User: How can a nanobody grip a site where exposed backbone and charged side chains lie among aromatic rings? The target is a DUF4189 domain-containing protein from Amycolatopsis taiwanensis.

Target: MAYSMSMDAVSASVRPRLESAEMAAINSCRSTGMNNPQYQGDCQGAVWVNNGYAAVAVHRQDNAVTAWGGGWGSSADRASQEAINRCENQGMGSCLIRENWEINPGPGAIGGSWGG

Starting nanobody: QVQLVESGGGLVQAGGSLRLSCAASGSISSIINMGWYRQAPGKQRELVATISSTGSPVYADSVKGRFTISRDNAKNTVYLQMNSLKPEDTAVYYCRHMLLEDGDLVPYWGQGTQVTVSS

Predicted starting complex, target first:
């Protein structure tokens, strides 16, 4: 999963290798920015997961995103709570879940947060 | 091609209830999750609720305890039961299905249904 704060854009891809999945998600995010005058070239990896759940949370001020966080876990609630916690730890205020999904959820979820 | 058809919106008094439905049709590949988003005038579209392929829901804090999301995988349909409605719930509600297509997660959106809650 990749995120751009300047566009408030989320992109996700599934690949056999983590590096390929990260790059595909970032490239998809950049493609969304091709004709967006608000895009500031800030697409980056947010969070990855296998056999689990991923989420992105944001804080908004005047329709602009001022903080974000990525989270993952073995349940939708754990991924969401981690995303919110990482977002709120930036000190801008209360965060809300922007987007979430799962990849083959089951026992033994693995993941990592790249940003937020 | 995937098409989403929403129904169940309308005008309701505060404290009332509505049930939204959204069915997917067309060439449907693997649906990962389903959800409802809403957009009030002058605001960004926001997540209301999502439900995973295994039935695990996520809710916005503003609707927890009042709204219930469910899905029928056989019908590729998502539902939103909205109880104890408040004027601040007034928005256009959009259904969304997230599909896995060729290794990418691709969102499909409905046209939106108006929900208006009068005080």
């Amino acid at each position: 999963m990749a995120y751009s704060m300047s566009m408030d854009a989320v992109s996700a891809s599934v690949r056999p290798r983590l590096e390929s999945a990260e790059m595909a998600a970032i490239n998809s995010c950049r493609s969304t920015g091709m004709n967006n005058p608000q895009y500031q070239g800030d697409c980056q990896g947010a969070v990855w997961v296998n056999n689990g759940y991923a989420a992105v949370a944001v804080h908004r001020q005047d329709n602009a995103v001022t903080a974000w966080g990525g989270g993952w876990g073995s349940s939708a609630d754990r991924a969401s709570q981690e995303a919110i916690n990482r977002c709120e730890n930036q000190g801008m205020g209360s965060c809300l879940i922007r987007e979430n999904w799962e990849i083959n959820p089951g026992p033994g979820a693995i993941g990592g947060s790249w940003g937020g | 091609q995937v098409q989403l058809v929403e129904s169940g919106g309308g005008l309701v008094q505060a404290g009332g209830s509505l049930r939204l439905s959204c069915a997917a049709s067309g060439s449907i590949s693997s649906i990962i999750n389903m959800g409802w988003y809403r957009q009030a005038p002058g605001k960004q579209r926001e997540l209301v609720a999502t439900i995973s392929s295994t039935g695990s829901p996520v809710y916005a804090d503003s609707v927890k305890g009042r709204f219930t999301i469910s899905r029928d995988n056989a019908k590729n349909t998502v539902y939103l039961q909205m109880n104890s409605l408040k004027p601040e719930d007034t928005a256009v509600y959009y259904c969304r299905h997230m599909l896995l297509e060729d290794g990418d997660l691709v969102p499909y959106w409905g046209q939106g249904t108006q929900v208006t809650v009068s005080s």

Advisor: It has to cover nonpolar surface while finding partners for the polar groups it takes away from water. All structures and binding outcomes here are computer predictions, not measurements. Numbering is sequential along each chain rather than by an antibody scheme, and each mutant is compared with the template, the best design so far.

User: What does Ile32Lys/Leu105Met do?

Advisor: Ile32 in CDR1 rests against target Glu102, while Leu105 in CDR3 pairs backbones with target Ala12 and packs against it and Trp101. The mutant ranks higher and becomes the template. Both new residues keep those contacts, and binder Ser52 and Ser56 gain hydrogen bonds to target Tyr53 and the Ala76 backbone, respectively. Neither edit can be credited alone.

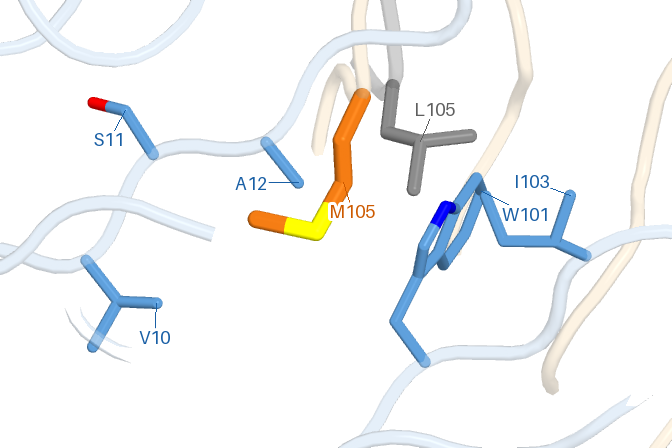
Leu105Met near target Ala12 and Trp101, with the old side chain gray, the new one orange and target residues blue. Here and below, any dashes link polar atoms that lie close in one sampled model; some don't hold up in repeat predictions, and the text doesn't count them.

User: And Lys32Gly/Ser52Tyr?

Advisor: Lys32 touches target Glu102, and Ser52 in CDR2 hydrogen-bonds to target Tyr53. Predicted affinity decreases. Glycine only grazes the target, while tyrosine spreads across Tyr53, Ala76 and Asn100 through Glu102 without serine's bond. Binder Ser56 also loses its contacts, so the wider packing may not repay what it displaces.

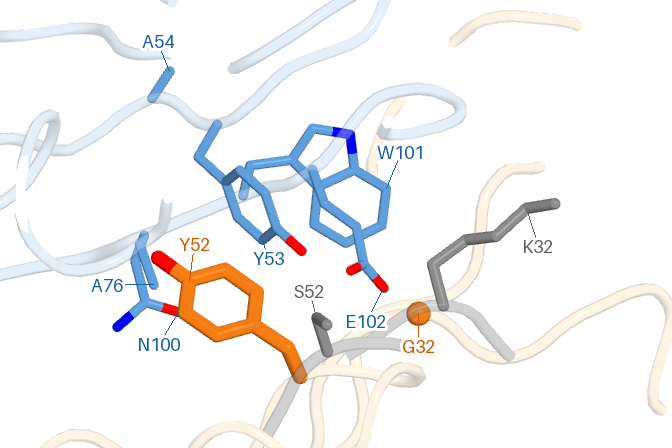
Lys32Gly/Ser52Tyr among target Tyr53, Ala76, Trp101 and Glu102.

User: What about Leu100Tyr?

Advisor: Leu100 in CDR3 lies against target Val14 and Trp101. The edit is computed to be unfavorable. Tyrosine keeps only Val14, and binder Ser52 and Ser56 lose their hydrogen bonds. Leucine's shape probably fits this nonpolar patch better.

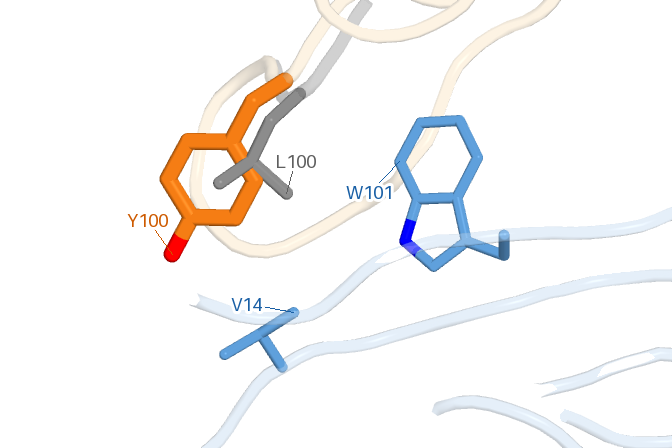
Leu100Tyr beside target Val14 and Trp101.

User: How does Ser56Asp fare?

Advisor: Ser56 in CDR2 touches target Tyr53 and bonds to the backbone of target Ala76. Predicted affinity increases, so the edit joins the template. Aspartate retains both contacts and adds packing against Ala76, which may seat the loop more snugly.

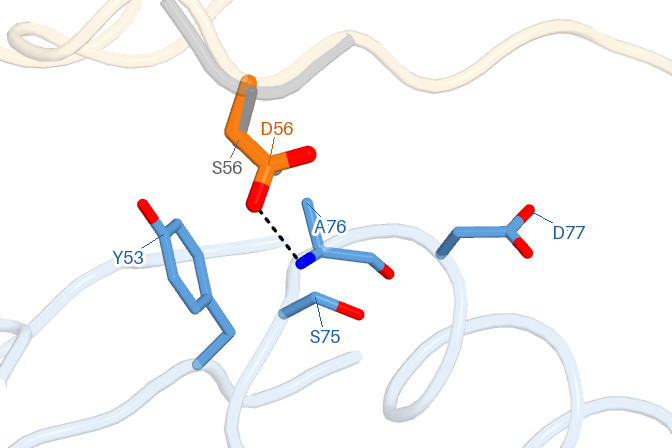
Ser56Asp near target Tyr53 and Ala76.

User: What happens with Asn33His/Ser53Phe?

Advisor: Asn33 in CDR1 hydrogen-bonds to target Asn100, and Ser53 in CDR2 holds target Glu102 through both backbone and side chain. This mutant ranks far lower. No reliable binding arrangement emerges, so it is only an inference that the rings disrupt this polar network.

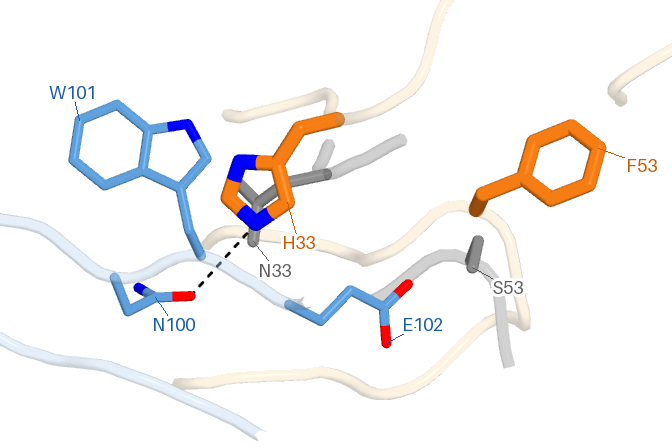
Asn33His/Ser53Phe with target Asn100, Trp101 and Glu102.

User: And Thr50Ile/Ser52Arg?

Advisor: These CDR2 residues hydrogen-bond to target Asn100 and Tyr53, respectively. The pair is predicted to be strongly deleterious. The complex is too uncertain to read contacts from, though replacing two small hydroxyl side chains with larger ones could cause crowding.

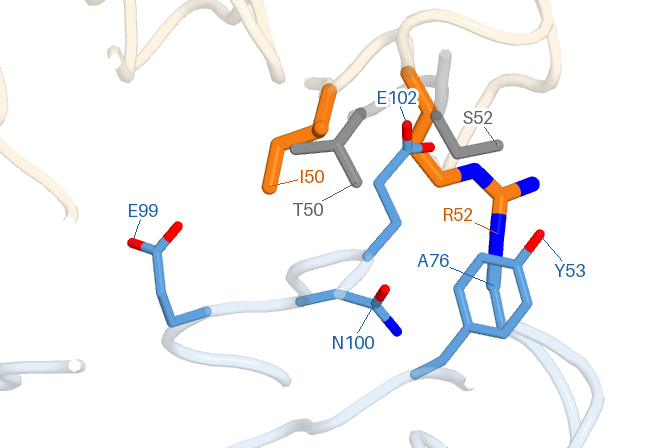
Thr50Ile/Ser52Arg with target Tyr53, Asn100 and Glu102.

User: What does Leu99His do?

Advisor: Leu99 in CDR3 has no consistent contact with the target. The edit is predicted to be neutral and is not kept. Histidine merely brushes target Trp101, suggesting a peripheral position.

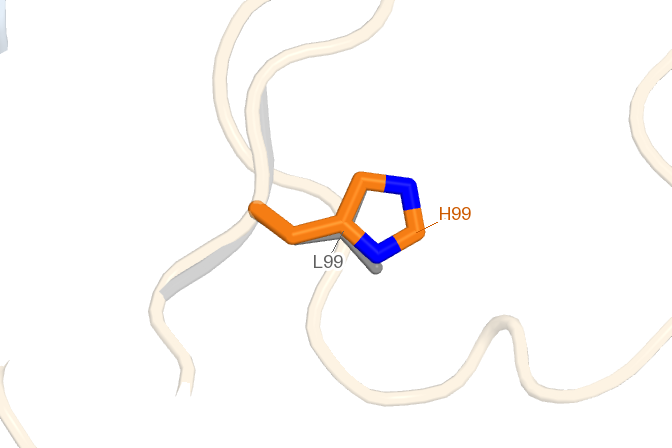
Leu99His, with no target residue near enough to draw.

User: How about Lys32Trp/Thr50Leu?

Advisor: In the current template, Lys32 leans on target Trp101 and Thr50 bonds to target Asn100. The mutant ranks lower. Tryptophan reaches along target Glu102 through Pro105, and leucine touches Asn100 without bonding. Despite gains elsewhere, binder Thr54 and Asp56 lose hydrogen bonds, so a disturbed CDR2 may be the cost.

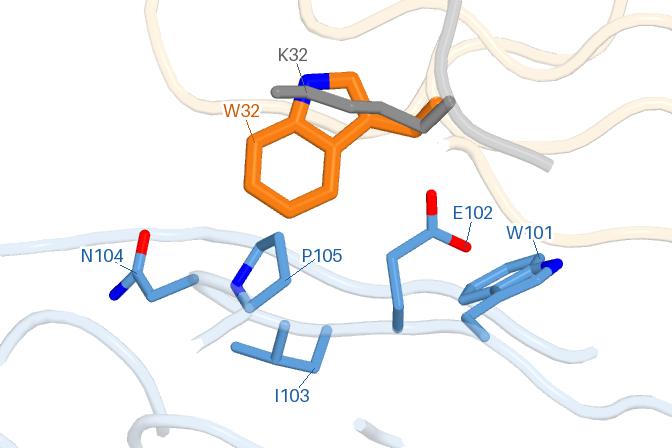
Lys32Trp alongside target Trp101 through Pro105.

User: And Asp56Asn?

Advisor: Asp56 packs against target Tyr53 and Ala76 and bonds to the latter's backbone. Predicted affinity decreases. Asparagine gains a bond to Tyr53 but lets go of Ala76, which suggests that the hold on Ala76 matters.

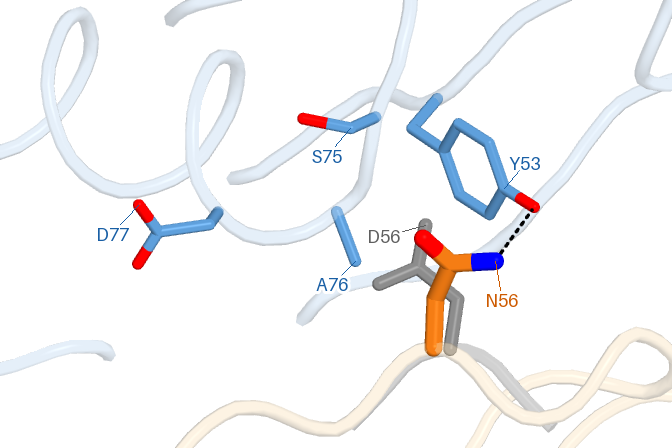
Asp56Asn near target Tyr53 and Ala76.

User: What does Ser53Phe do alone?

Advisor: Ser53 bonds to target Glu102 through its backbone and hydroxyl. The edit is computed to be unfavorable. Phenylalanine keeps only the backbone bond, and new contacts nearby apparently cannot replace the hydroxyl. The drop is smaller than with Asn33His/Ser53Phe, implying that histidine adds harm in that pair.

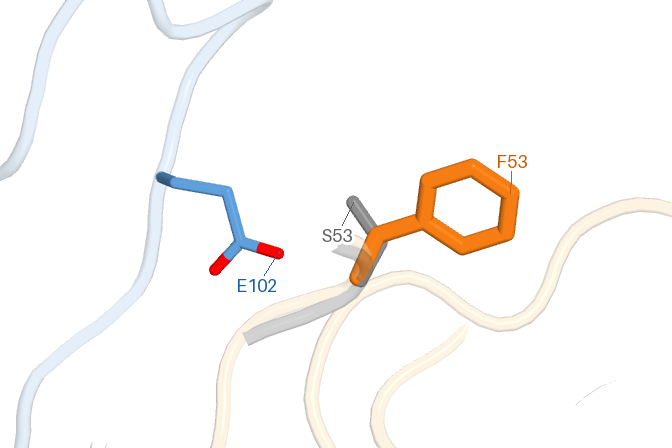
Ser53Phe beside target Glu102.

User: What about Gly103Leu?

Advisor: Gly103 in CDR3 uses its backbone to bond to target Arg15 and the target Val14 backbone. Predicted affinity decreases sharply. Leucine keeps those bonds and adds packing against Arg15, so the contacts do not explain the result. The loop may need a conformation that only glycine adopts easily.

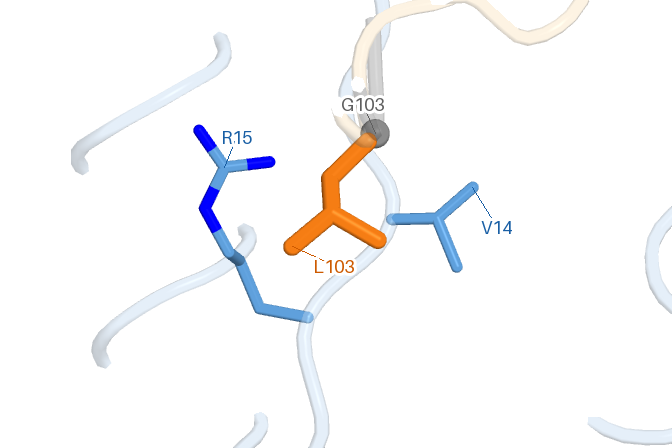
Gly103Leu with target Val14 and Arg15.

User: How does Met98Val fare?

Advisor: Met98 in CDR3 sits against target Trp101. The edit is predicted to be beneficial and enters the template. Valine keeps that contact, binder Asn33 gains bonds to the target backbone at Asn100 and Glu102, and framework Leu47 meets target Ile97. Binder Thr50 loses its bond to Asn100, and binder Gln44 leaves target Arg60. The shorter side chain perhaps lets the surfaces settle together differently.

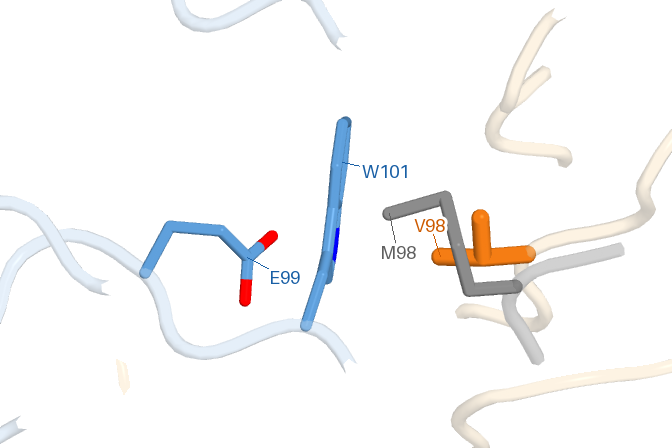
Met98Val near target Glu99 and Trp101.

User: And Pro57Phe?

Advisor: Pro57 in CDR2 only skims target Ala76 and Asp77. The mutant ranks about the same, and the template stands. Phenylalanine hardly reaches Ala76, so its ring probably finds little to cover.

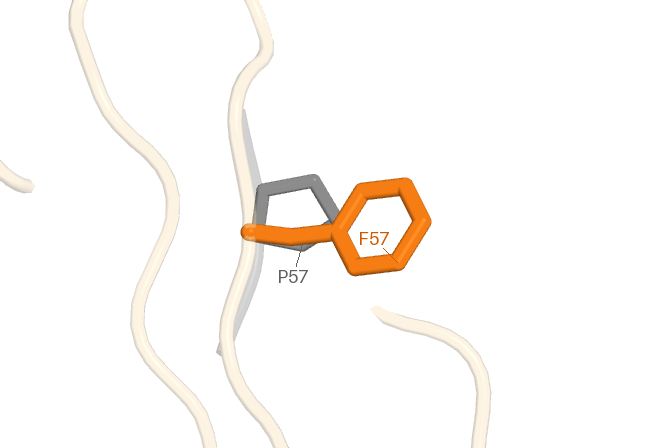
Pro57Phe, with no target residue within drawing distance.

User: What happens with Ser52Asp?

Advisor: Ser52 bonds to target Tyr53 and now also lies against target Glu102. The edit is computed to be highly unfavorable. Aspartate keeps these contacts but puts a negative charge beside Glu102, making repulsion the likely cause. Binder Asn33 loses its bonds to the target backbone, and binder Leu47 parts from target Ile97.

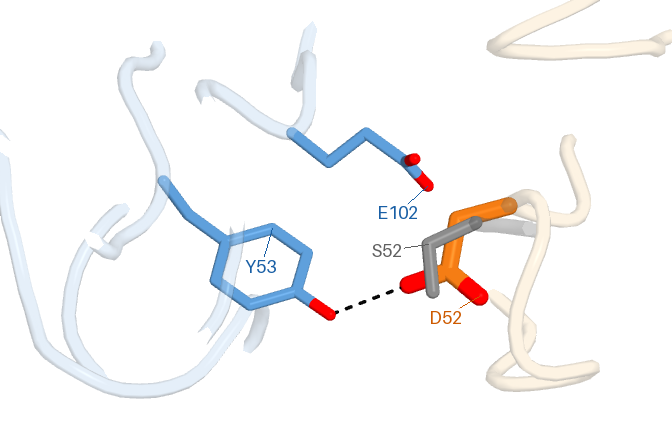
Ser52Asp with target Tyr53 and Glu102.

User: What about Asp56Gln?

Advisor: Asp56 now touches and hydrogen-bonds to both target Tyr53 and Ala76. Predicted affinity is essentially unchanged, and aspartate stays. Glutamine keeps both bonds while shifting its packing from Ala76 to target Ser75. Charge therefore seems less important than the bond to the Ala76 backbone, which asparagine loses.

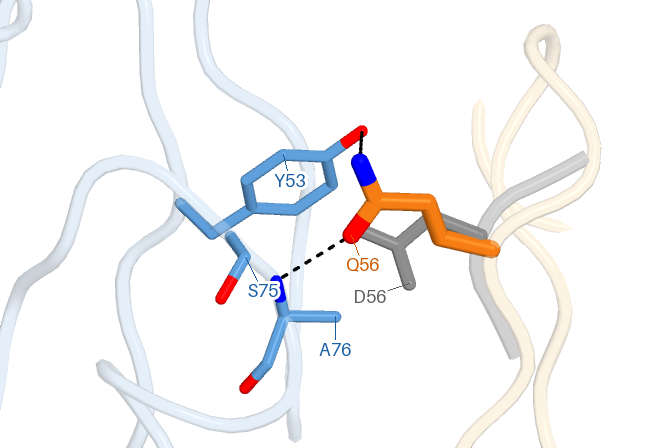
Asp56Gln near target Tyr53, Ser75 and Ala76.

User: And Met105Ile?

Advisor: Met105 pairs backbones with target Ala12 and packs against it and Trp101. The mutant ranks lower. Isoleucine has the same partners, so the contacts offer no explanation. Its branch next to the backbone may fit less well than methionine's flexible chain.

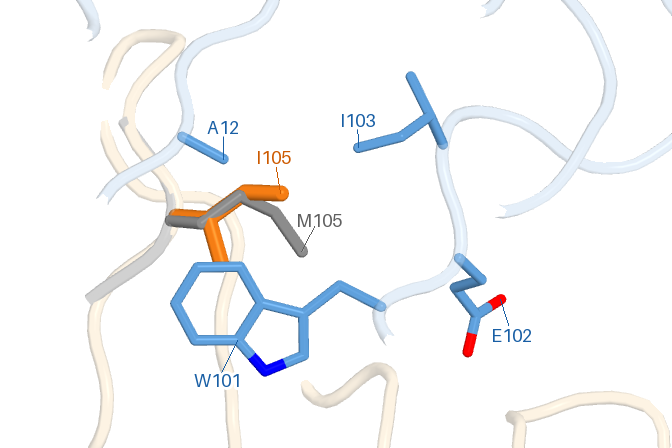
Met105Ile beside target Ala12 and Trp101.

User: Which design is best overall?

Advisor: The template carrying Ile32Lys/Ser56Asp/Met98Val/Leu105Met ranks far higher than the start, and its interface is modelled with confidence.

Final nanobody: QVQLVESGGGLVQAGGSLRLSCAASGSISSIKNMGWYRQAPGKQRELVATISSTGDPVYADSVKGRFTISRDNAKNTVYLQMNSLKPEDTAVYYCRHVLLEDGDMVPYWGQGTQVTVSS

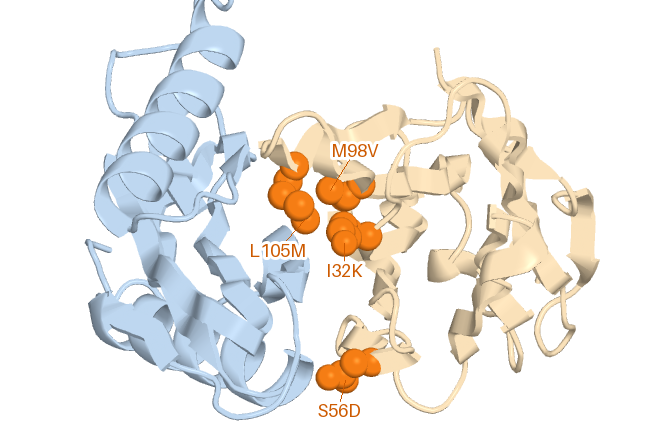
The final complex, with the target pale blue, the binder pale orange and side chains that differ from the start as orange spheres.

User: What does this target want from a binder?

Advisor: The predictions favor small polar residues at binder positions 33 and 52 to 54, bonding to target Tyr53, Asn100 and Glu102, with aspartate or glutamine at 56 reaching the target Ala76 backbone. In CDR3, they favor nonpolar Val98, Leu100 and Met105 over the target's Ala12, Val14 and Trp101, and Gly103 for backbone pairing.

Salt bridges from binder Arg96 to target Glu99 and from binder Asp104 to target Arg15 persist, as do framework contacts from Tyr37 and Gly42, though no edit tests them.

The predictions argue against negative charge at binder position 52, aromatic rings at 53 or 100, leucine at 103 and isoleucine at 105. Paired edits also cast doubt on bulk at 33, 50 and 52. Overall, they favor preserving hydrogen bonds over adding larger side chains.